Antibody variants against a Nitrosomonadaceae phosphatase-like domain protein

The target is the beta-lactamase hydrolase-like protein phosphatase-like domain-containing protein from Nitrosomonadaceae, or one domain of it.

Target sequence (residues cited without a prefix): MPMKPLTRLDANFSASPQIDAEDLPDIKAAGFRSVICNRPDSEDGGTHADHHLLEEAAKKLGLEFAYLPIVPGQINATNIASFKTIVANLPAPTVGYCRLGIRSKTLYERSR

Starting antibody Fv (heavy chain H: and light chain L:, each numbered sequentially): VH: QVQLQESGPGLVKPSETLSLTCTVSGFLVDKYNWHWVRQAPGKGLEWLGVIYVGGYTYYNTPFTSRLTISVDTSKNQFSLKLSSVTAADTAVYYCARLAEDGDQHWGQGTLVTVSS VL: EIVLTQSPDFQSVTPKEKVTITCRASQSVDGLLHWYQQKPDQSPKLLIKHASTLESGIPSRFSGSGSGTDFTLTINSLEAEDAATYYCQQNLLRPVTFGQGTKLEIK

Computed backbone of the complex, before any changes:
Amino acid sequence: MPMKPLTRLDANFSASPQIDAEDLPDIKAAGFRSVICNRPDSEDGGTHADHHLLEEAAKKLGLEFAYLPIVPGQINATNIASFKTIVANLPAPTVGYCRLGIRSKTLYERSR
Amino acid sequence: QVQLQESGPGLVKPSETLSLTCTVSGFLVDKYNWHWVRQAPGKGLEWLGVIYVGGYTYYNTPFTSRLTISVDTSKNQFSLKLSSVTAADTAVYYCARLAEDGDQHWGQGTLVTVSS
Amino acid sequence: EIVLTQSPDFQSVTPKEKVTITCRASQSVDGLLHWYQQKPDQSPKLLIKHASTLESGIPSRFSGSGSGTDFTLTINSLEAEDAATYYCQQNLLRPVTFGQGTKLEIK
């Protein structure tokens, strides 16, 4: 299955729509070292892959994984600061994801 | 098939609390985020607030002191209470699901008139 | 708060003509901008999601374009049934905001 489209923001960060465990080998092969999930597990009735499943799959591939759930529209100074701190402590380059990738993109853009 | 239907009194006296309920079918009310939007006669759409999964709420700035949105899982409903109403609160009130991706559902709207 | 400014506020149009409505955001909304049609005494109806994606069941004469701060709704061959008020809406940040509306009437 082809890798989902990523939005490259700079050398250190790309944003993605929802990731599944089957995407992680391609993400690793593309040179990414870490993943941050910005989508709450409970969103949309929990019909998407739970972050725990992705975290375990990422660990098996040697990718570091962080979870910072951000509800839609709740991008504020507190969440931006938390995001900045977490990403700064992840090995670059990082893929951030949520439902559409837009929350992750916005958090990154406003954190730099 | 997802449907949202507003219900509640169509007439509310000034200074009292406007109370509306949205009955949801097709989705479990505690699994999605729910919005209220209103439209004064002849005016544009005004977003009031949202309740997120887990119960967190965000209210539009003019309403932060007067608005309460809540969920009743036993009836599969969510509700709006707006306290201390005036004639300026006369509007058609819509309940809605407004997902980021544009996936959405609207109730048909209910007119609430604030008058003595 | 992200302010959405539509243009024009009102337009009287002839059937079969092309109509263009613009929406300008006070800051970038990326593509999280949606277009609605509202007829009298009806709830808003989604036409275009994510700036350019046509909602299922909406006629292909409707299209949307733009990104960032400048967005356009186009009706390529206006039909009488398209007389309505049109709103843009952003859902990137809270509060959710709508444009002030554009009313189209048929000549």

All structures and binding effects here come from computation rather than measurement.

1. Would one expect H:E100→M to bind less well than the starting design? Prediction: yes, far less well. In CDR-H3, H:E100 rests against P72 and forms a salt bridge with R103, while the mutant has no reliable pose. The bridge probably outweighs any repulsion from nearby E43. The starting design remains the template, meaning the best design so far.

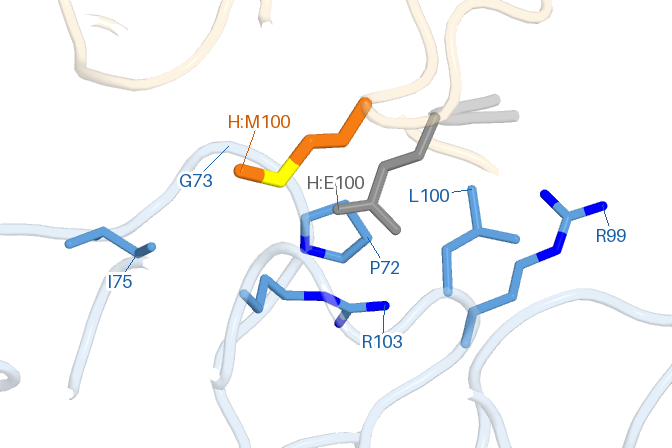
H:E100→M near P72, R99, L100 and R103, with the old side chain gray, the new one orange and target residues blue. The close-ups each come from a single predicted structure, whose polar contacts are dashed; the description keeps to bonds found in a majority of the models.

2. Weaker or stronger: the binder with L:L93→H? Prediction: much weaker. This CDR-L3 leucine makes a hydrophobic contact with I75. The mutant cannot be placed with confidence, but a polar ring is plausibly a poor partner for isoleucine.

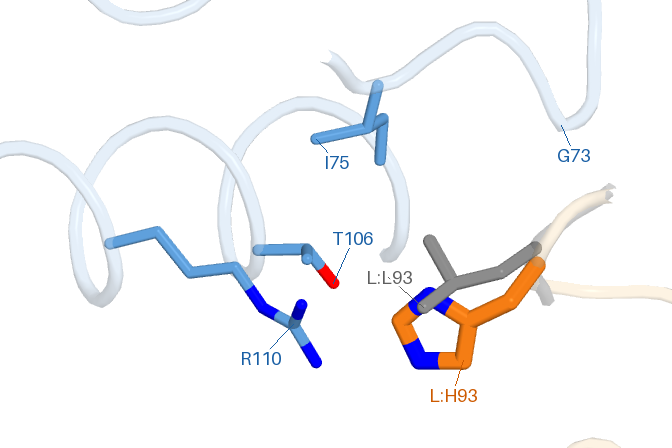
L:L93→H overlaid on the template's pose, near G73, I75, T106 and R110.

3. What word describes the effect of L:R94→I on binding? Prediction: decline, and a large one. In CDR-L3, L:R94 hydrogen-bonds to the P72 backbone and lies against G73, sharing a backbone hydrogen bond with it. No dependable pose emerges for isoleucine, whose branched, nonpolar side chain may suit this stretch of backbone poorly.

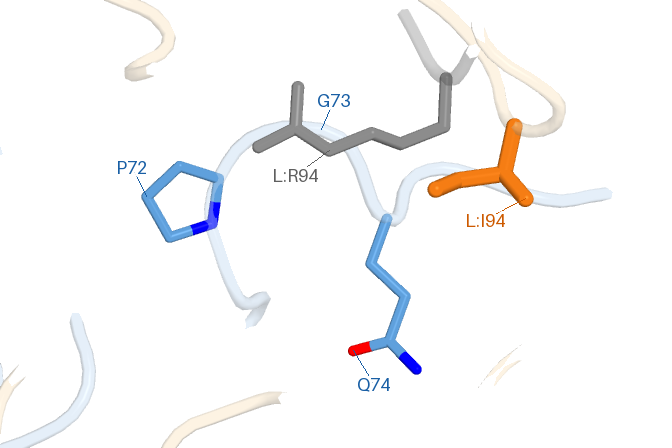
L:R94→I beside P72, G73 and Q74.

4. How would L:R94→W change engagement with the target? Prediction: it weakens engagement greatly. Arginine's contacts with P72 and G73 again give way to an uncertain pose. A broad, rigid ring may not fit where a flexible chain does.

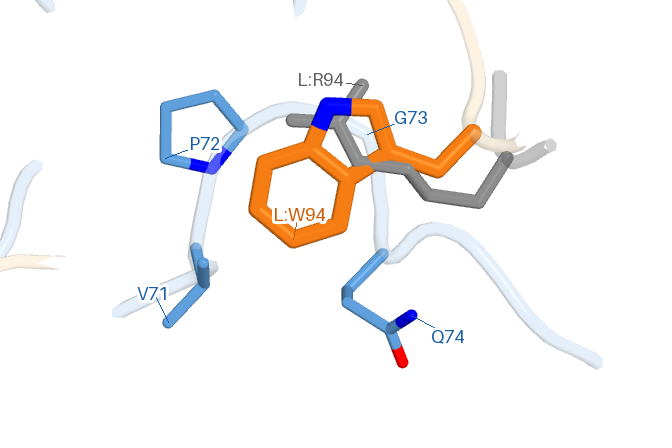
L:R94→W beside V71, P72, G73 and Q74.

5. Should L:D30→N bind less well than the template? Prediction: yes, much weaker binding is anticipated. In CDR-L1, L:D30 forms a salt bridge with K105, though it also sits near acidic E109. Asparagine has a similar shape but gives no trustworthy pose, suggesting that the charge matters.

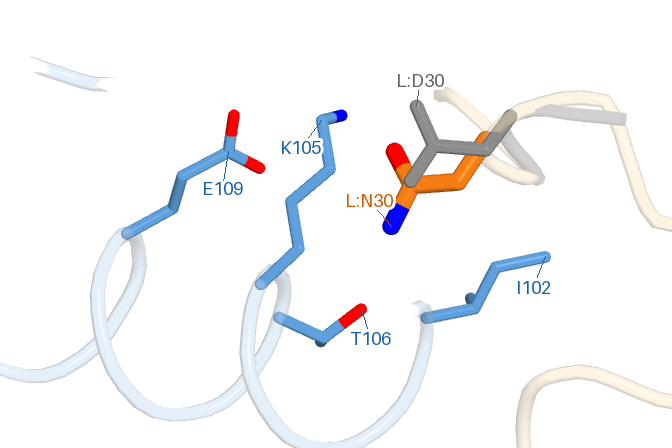
L:D30→N overlaid on the template's pose, near I102, K105, T106 and E109.

6. Is binding weaker or stronger with H:Y52→V? Prediction: far weaker. The CDR-H2 tyrosine lies against V71 and P72 and hydrogen-bonds to the P72 backbone. The mutant's placement is uncertain, but valine lacks the hydroxyl and probably the reach to do the same.

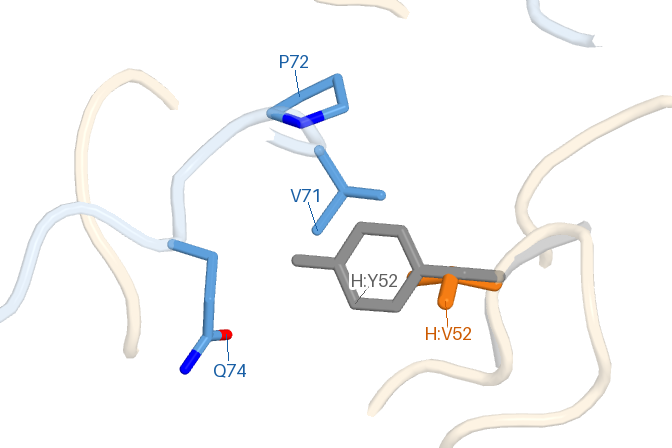
H:Y52→V overlaid on the template's pose, near V71, P72 and Q74.

7. What is the binding consequence of L:R94→N? Prediction: improvement. Asparagine keeps the G73 contacts and trades the hydrogen bond to P72 for one to Q74. Elsewhere, H:R97 no longer sits close to like-charged R99, and L:H50 loses touch with L100. A compact amide may fit the target's loop better, though reduced repulsion could also help. This mutant becomes the template.

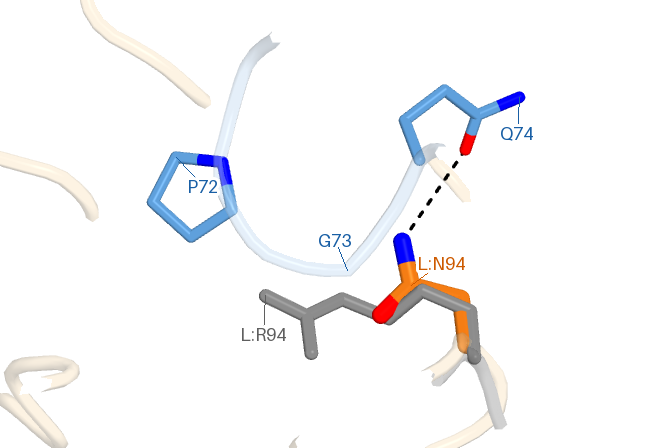
L:R94→N beside P72, G73 and Q74.

8. What would H:Y56→T do to engagement? Prediction: it strengthens engagement. In the template, this CDR-H2 tyrosine touches and hydrogen-bonds to Q74, whereas threonine makes no lasting contact with the target. The contacts do not explain the gain. The mutation joins L:R94→N in the template.

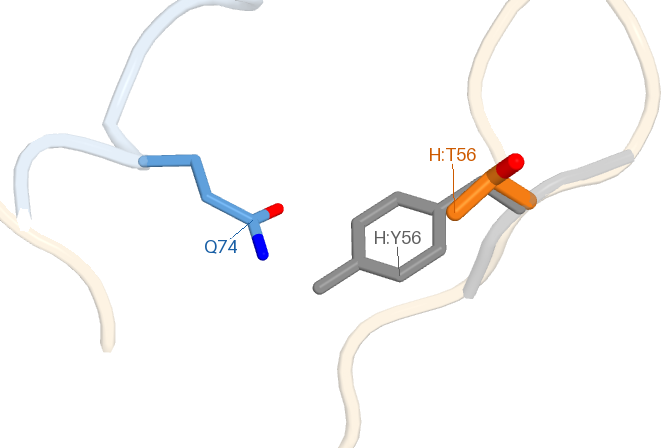
H:Y56→T shown with Q74.

9. Would one anticipate poorer binding with H:Y32→E? Prediction: yes, far poorer. The CDR-H1 tyrosine leans on D44, and the mutant has no convincing pose. Replacing the ring with a negative charge beside an aspartate probably causes repulsion.

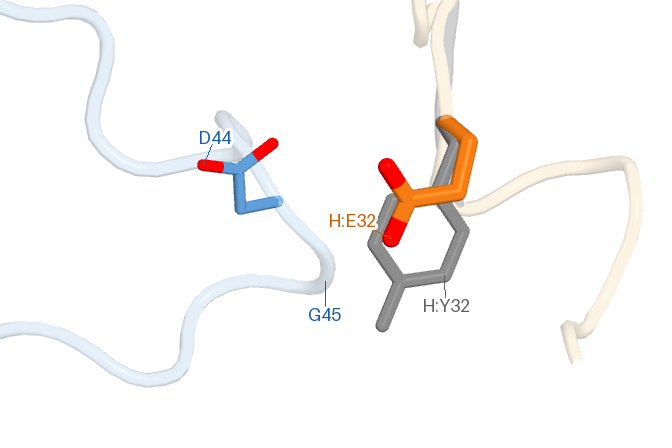
H:Y32→E overlaid on the template's pose, near D44 and G45.

10. Weaker or stronger: the H:K31→V mutant? Prediction: weaker. At this CDR-H1 position, both residues rest against G45 and share a backbone hydrogen bond with it, so the contacts leave the loss unexplained. Lysine's charge may be useful near acidic E43 and D44.

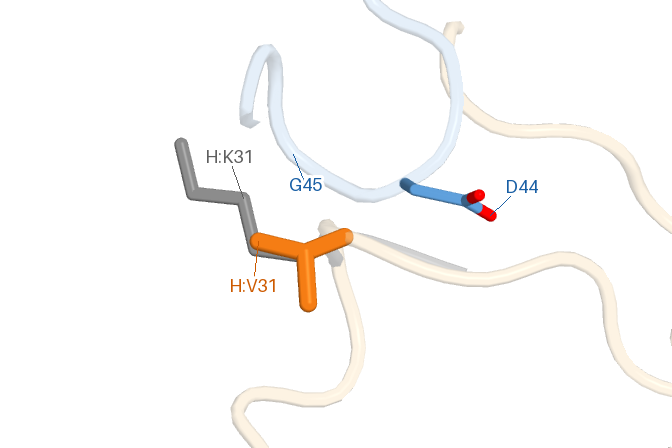
H:K31→V beside D44 and G45.

11. Which word sums up the effect of H:K31→S? Prediction: decline, a steep one. Serine keeps the backbone hydrogen bond but no longer nestles against G45. Losing that contact as well as the charge may be why it fares worse than valine.

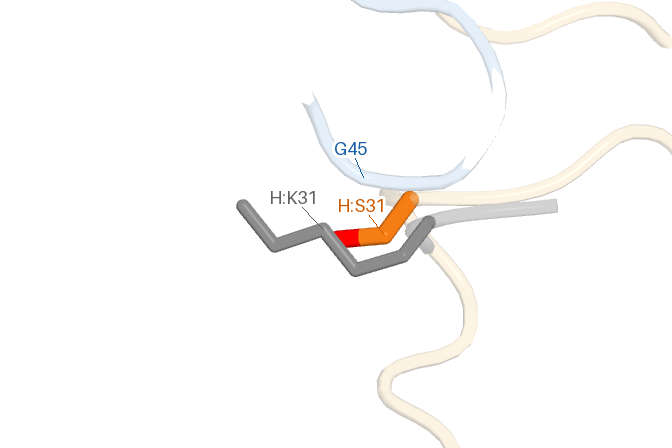
H:K31→S beside G45.

12. How would L:S28→Q alter engagement? Prediction: it leaves engagement about the same. The CDR-L1 serine only grazes R110, and glutamine just brushes K105 and R110. L:D30 gains a hydrogen bond to T106, while H:E100 and H:D101 lose contact with L100, changes that may offset each other. The template keeps serine.

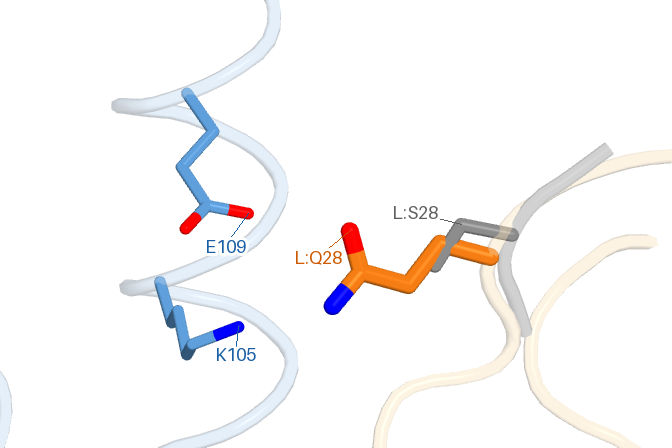
L:S28→Q shown with K105 and E109.

13. Would L:N94→H be expected to bind less well than the template? Prediction: yes, by a wide margin. Histidine makes the same G73 contacts as asparagine, which in this template no longer bonds to Q74. However, H:Y52 gives up its hydrogen bond to P72 to touch and bond with Q74, and H:D101 loses its close fit against R99. The ring may be unsettling other parts of the interface.

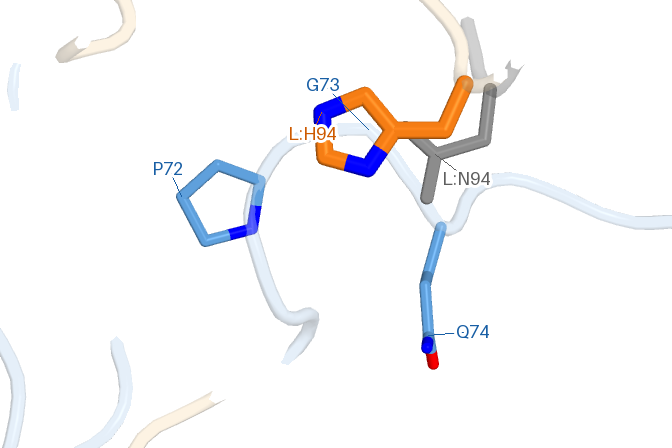
L:N94→H beside P72, G73 and Q74.

14. Does L:G31→I make binding weaker or stronger? Prediction: stronger. The CDR-L1 glycine has no persistent target contact, whereas isoleucine reaches I102 on a target helix. The added hydrophobic contact probably outweighs the one lost between H:D101 and L100. This mutation is carried into the template.

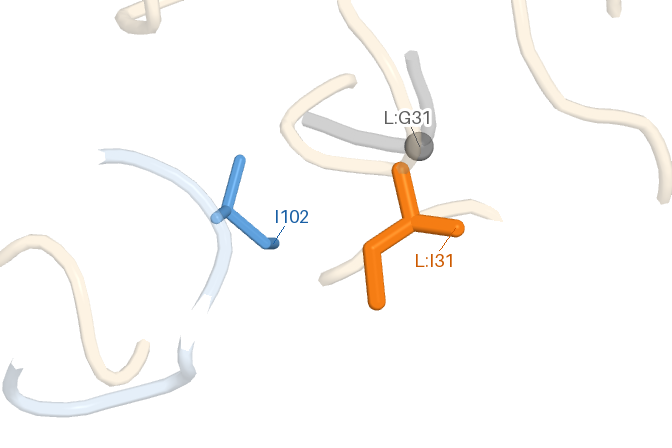
L:G31→I shown with I102.

15. What follows for binding from L:L92→N? Prediction: decline, and a marked one. The CDR-L3 leucine sits against T106, while asparagine only skims G73, I102 and T106. Glancing contacts from a polar group apparently cannot replace a snug nonpolar one.

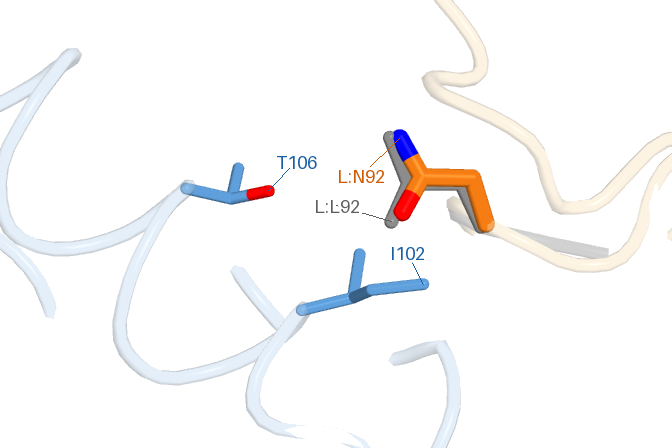
L:L92→N near I102 and T106.

16. How would L:L92→G affect engagement? Prediction: it weakens engagement severely. Glycine removes the side chain that meets T106, and the pose becomes unreliable. Together with the asparagine result, this suggests a need for nonpolar bulk, though added loop flexibility may also hurt.

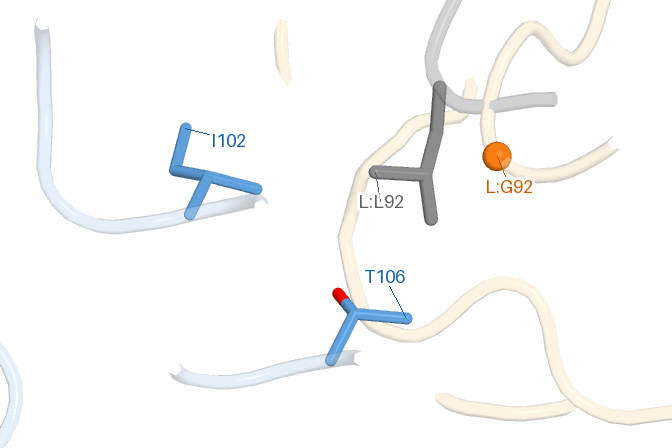
L:L92→G near I102 and T106.

17. Should one anticipate weaker binding from L:L32→V? Prediction: yes, weaker. Both leucine and valine touch I102 from this CDR-L1 position, so the contacts alone do not account for the loss. The shorter, beta-branched valine may fit less closely.

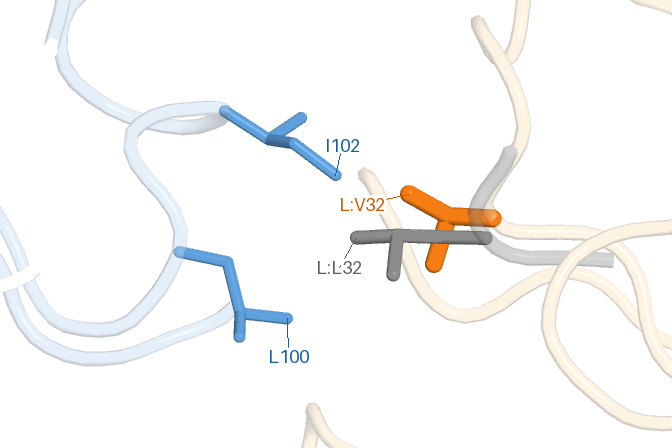
L:L32→V near L100 and I102.

18. Weaker or stronger: the binder with L:L32→Y? Prediction: much weaker. Leucine lies against I102, but the tyrosine mutant cannot be positioned reliably, perhaps because its ring crowds the site. With valine also falling short, leucine's size and shape seem well matched here.

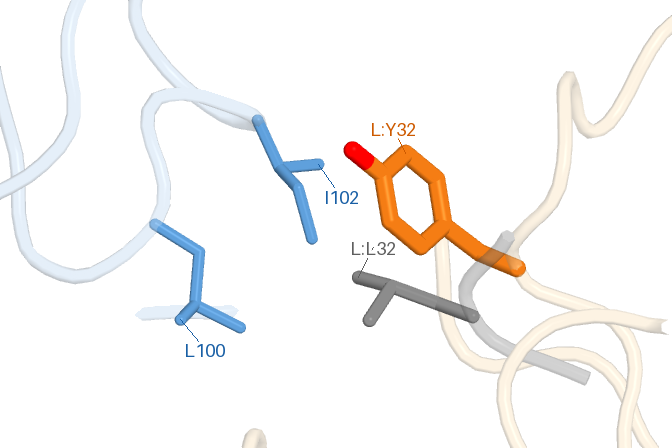
L:L32→Y near L100 and I102.

The best design overall carries H:Y56→T + L:G31→I + L:R94→N. It is predicted to bind far better than the start, and its interface is modelled with confidence.

Its sequence: VH: QVQLQESGPGLVKPSETLSLTCTVSGFLVDKYNWHWVRQAPGKGLEWLGVIYVGGTTYYNTPFTSRLTISVDTSKNQFSLKLSSVTAADTAVYYCARLAEDGDQHWGQGTLVTVSS VL: EIVLTQSPDFQSVTPKEKVTITCRASQSVDILLHWYQQKPDQSPKLLIKHASTLESGIPSRFSGSGSGTDFTLTINSLEAEDAATYYCQQNLLNPVTFGQGTKLEIK

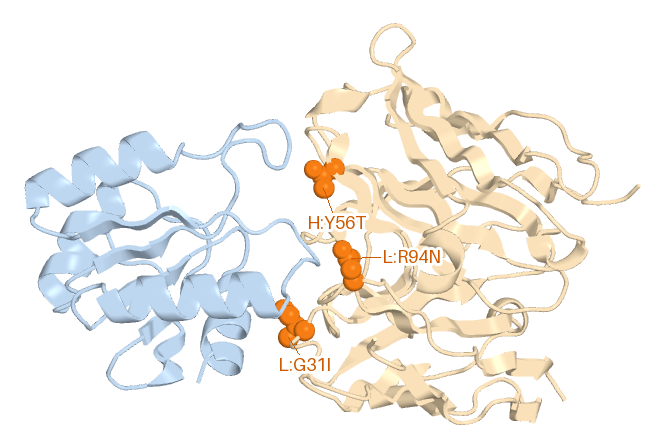
The whole final complex, with the target pale blue, the binder pale orange and side chains that differ from the start as orange spheres.

Against the target's helical surface, the predictions favor aliphatic side chains flanked by acids: isoleucine at L:31 and leucine at L:32 against I102, leucine at L:92 against T106, and salt bridges from L:D30 to K105 and H:E100 to R103. The final model also pairs H:D101 with R99, H:R97 with D44 and L:Q27 with R110, although no mutant tests those positions.

Along the loop from V71 to I75, they favor tyrosine at H:52, leucine at L:93 and a compact asparagine at L:94, with threonine preferred over tyrosine at H:56. Beside D44 and G45, they favor lysine at H:31 and tyrosine at H:32.

The predictions argue against neutralizing L:D30 or H:E100, placing an acid at H:32, shortening H:K31 or H:Y52, and shrinking the contacting leucines or making them polar. They also disfavor tyrosine at L:32, and isoleucine or a ring at L:94.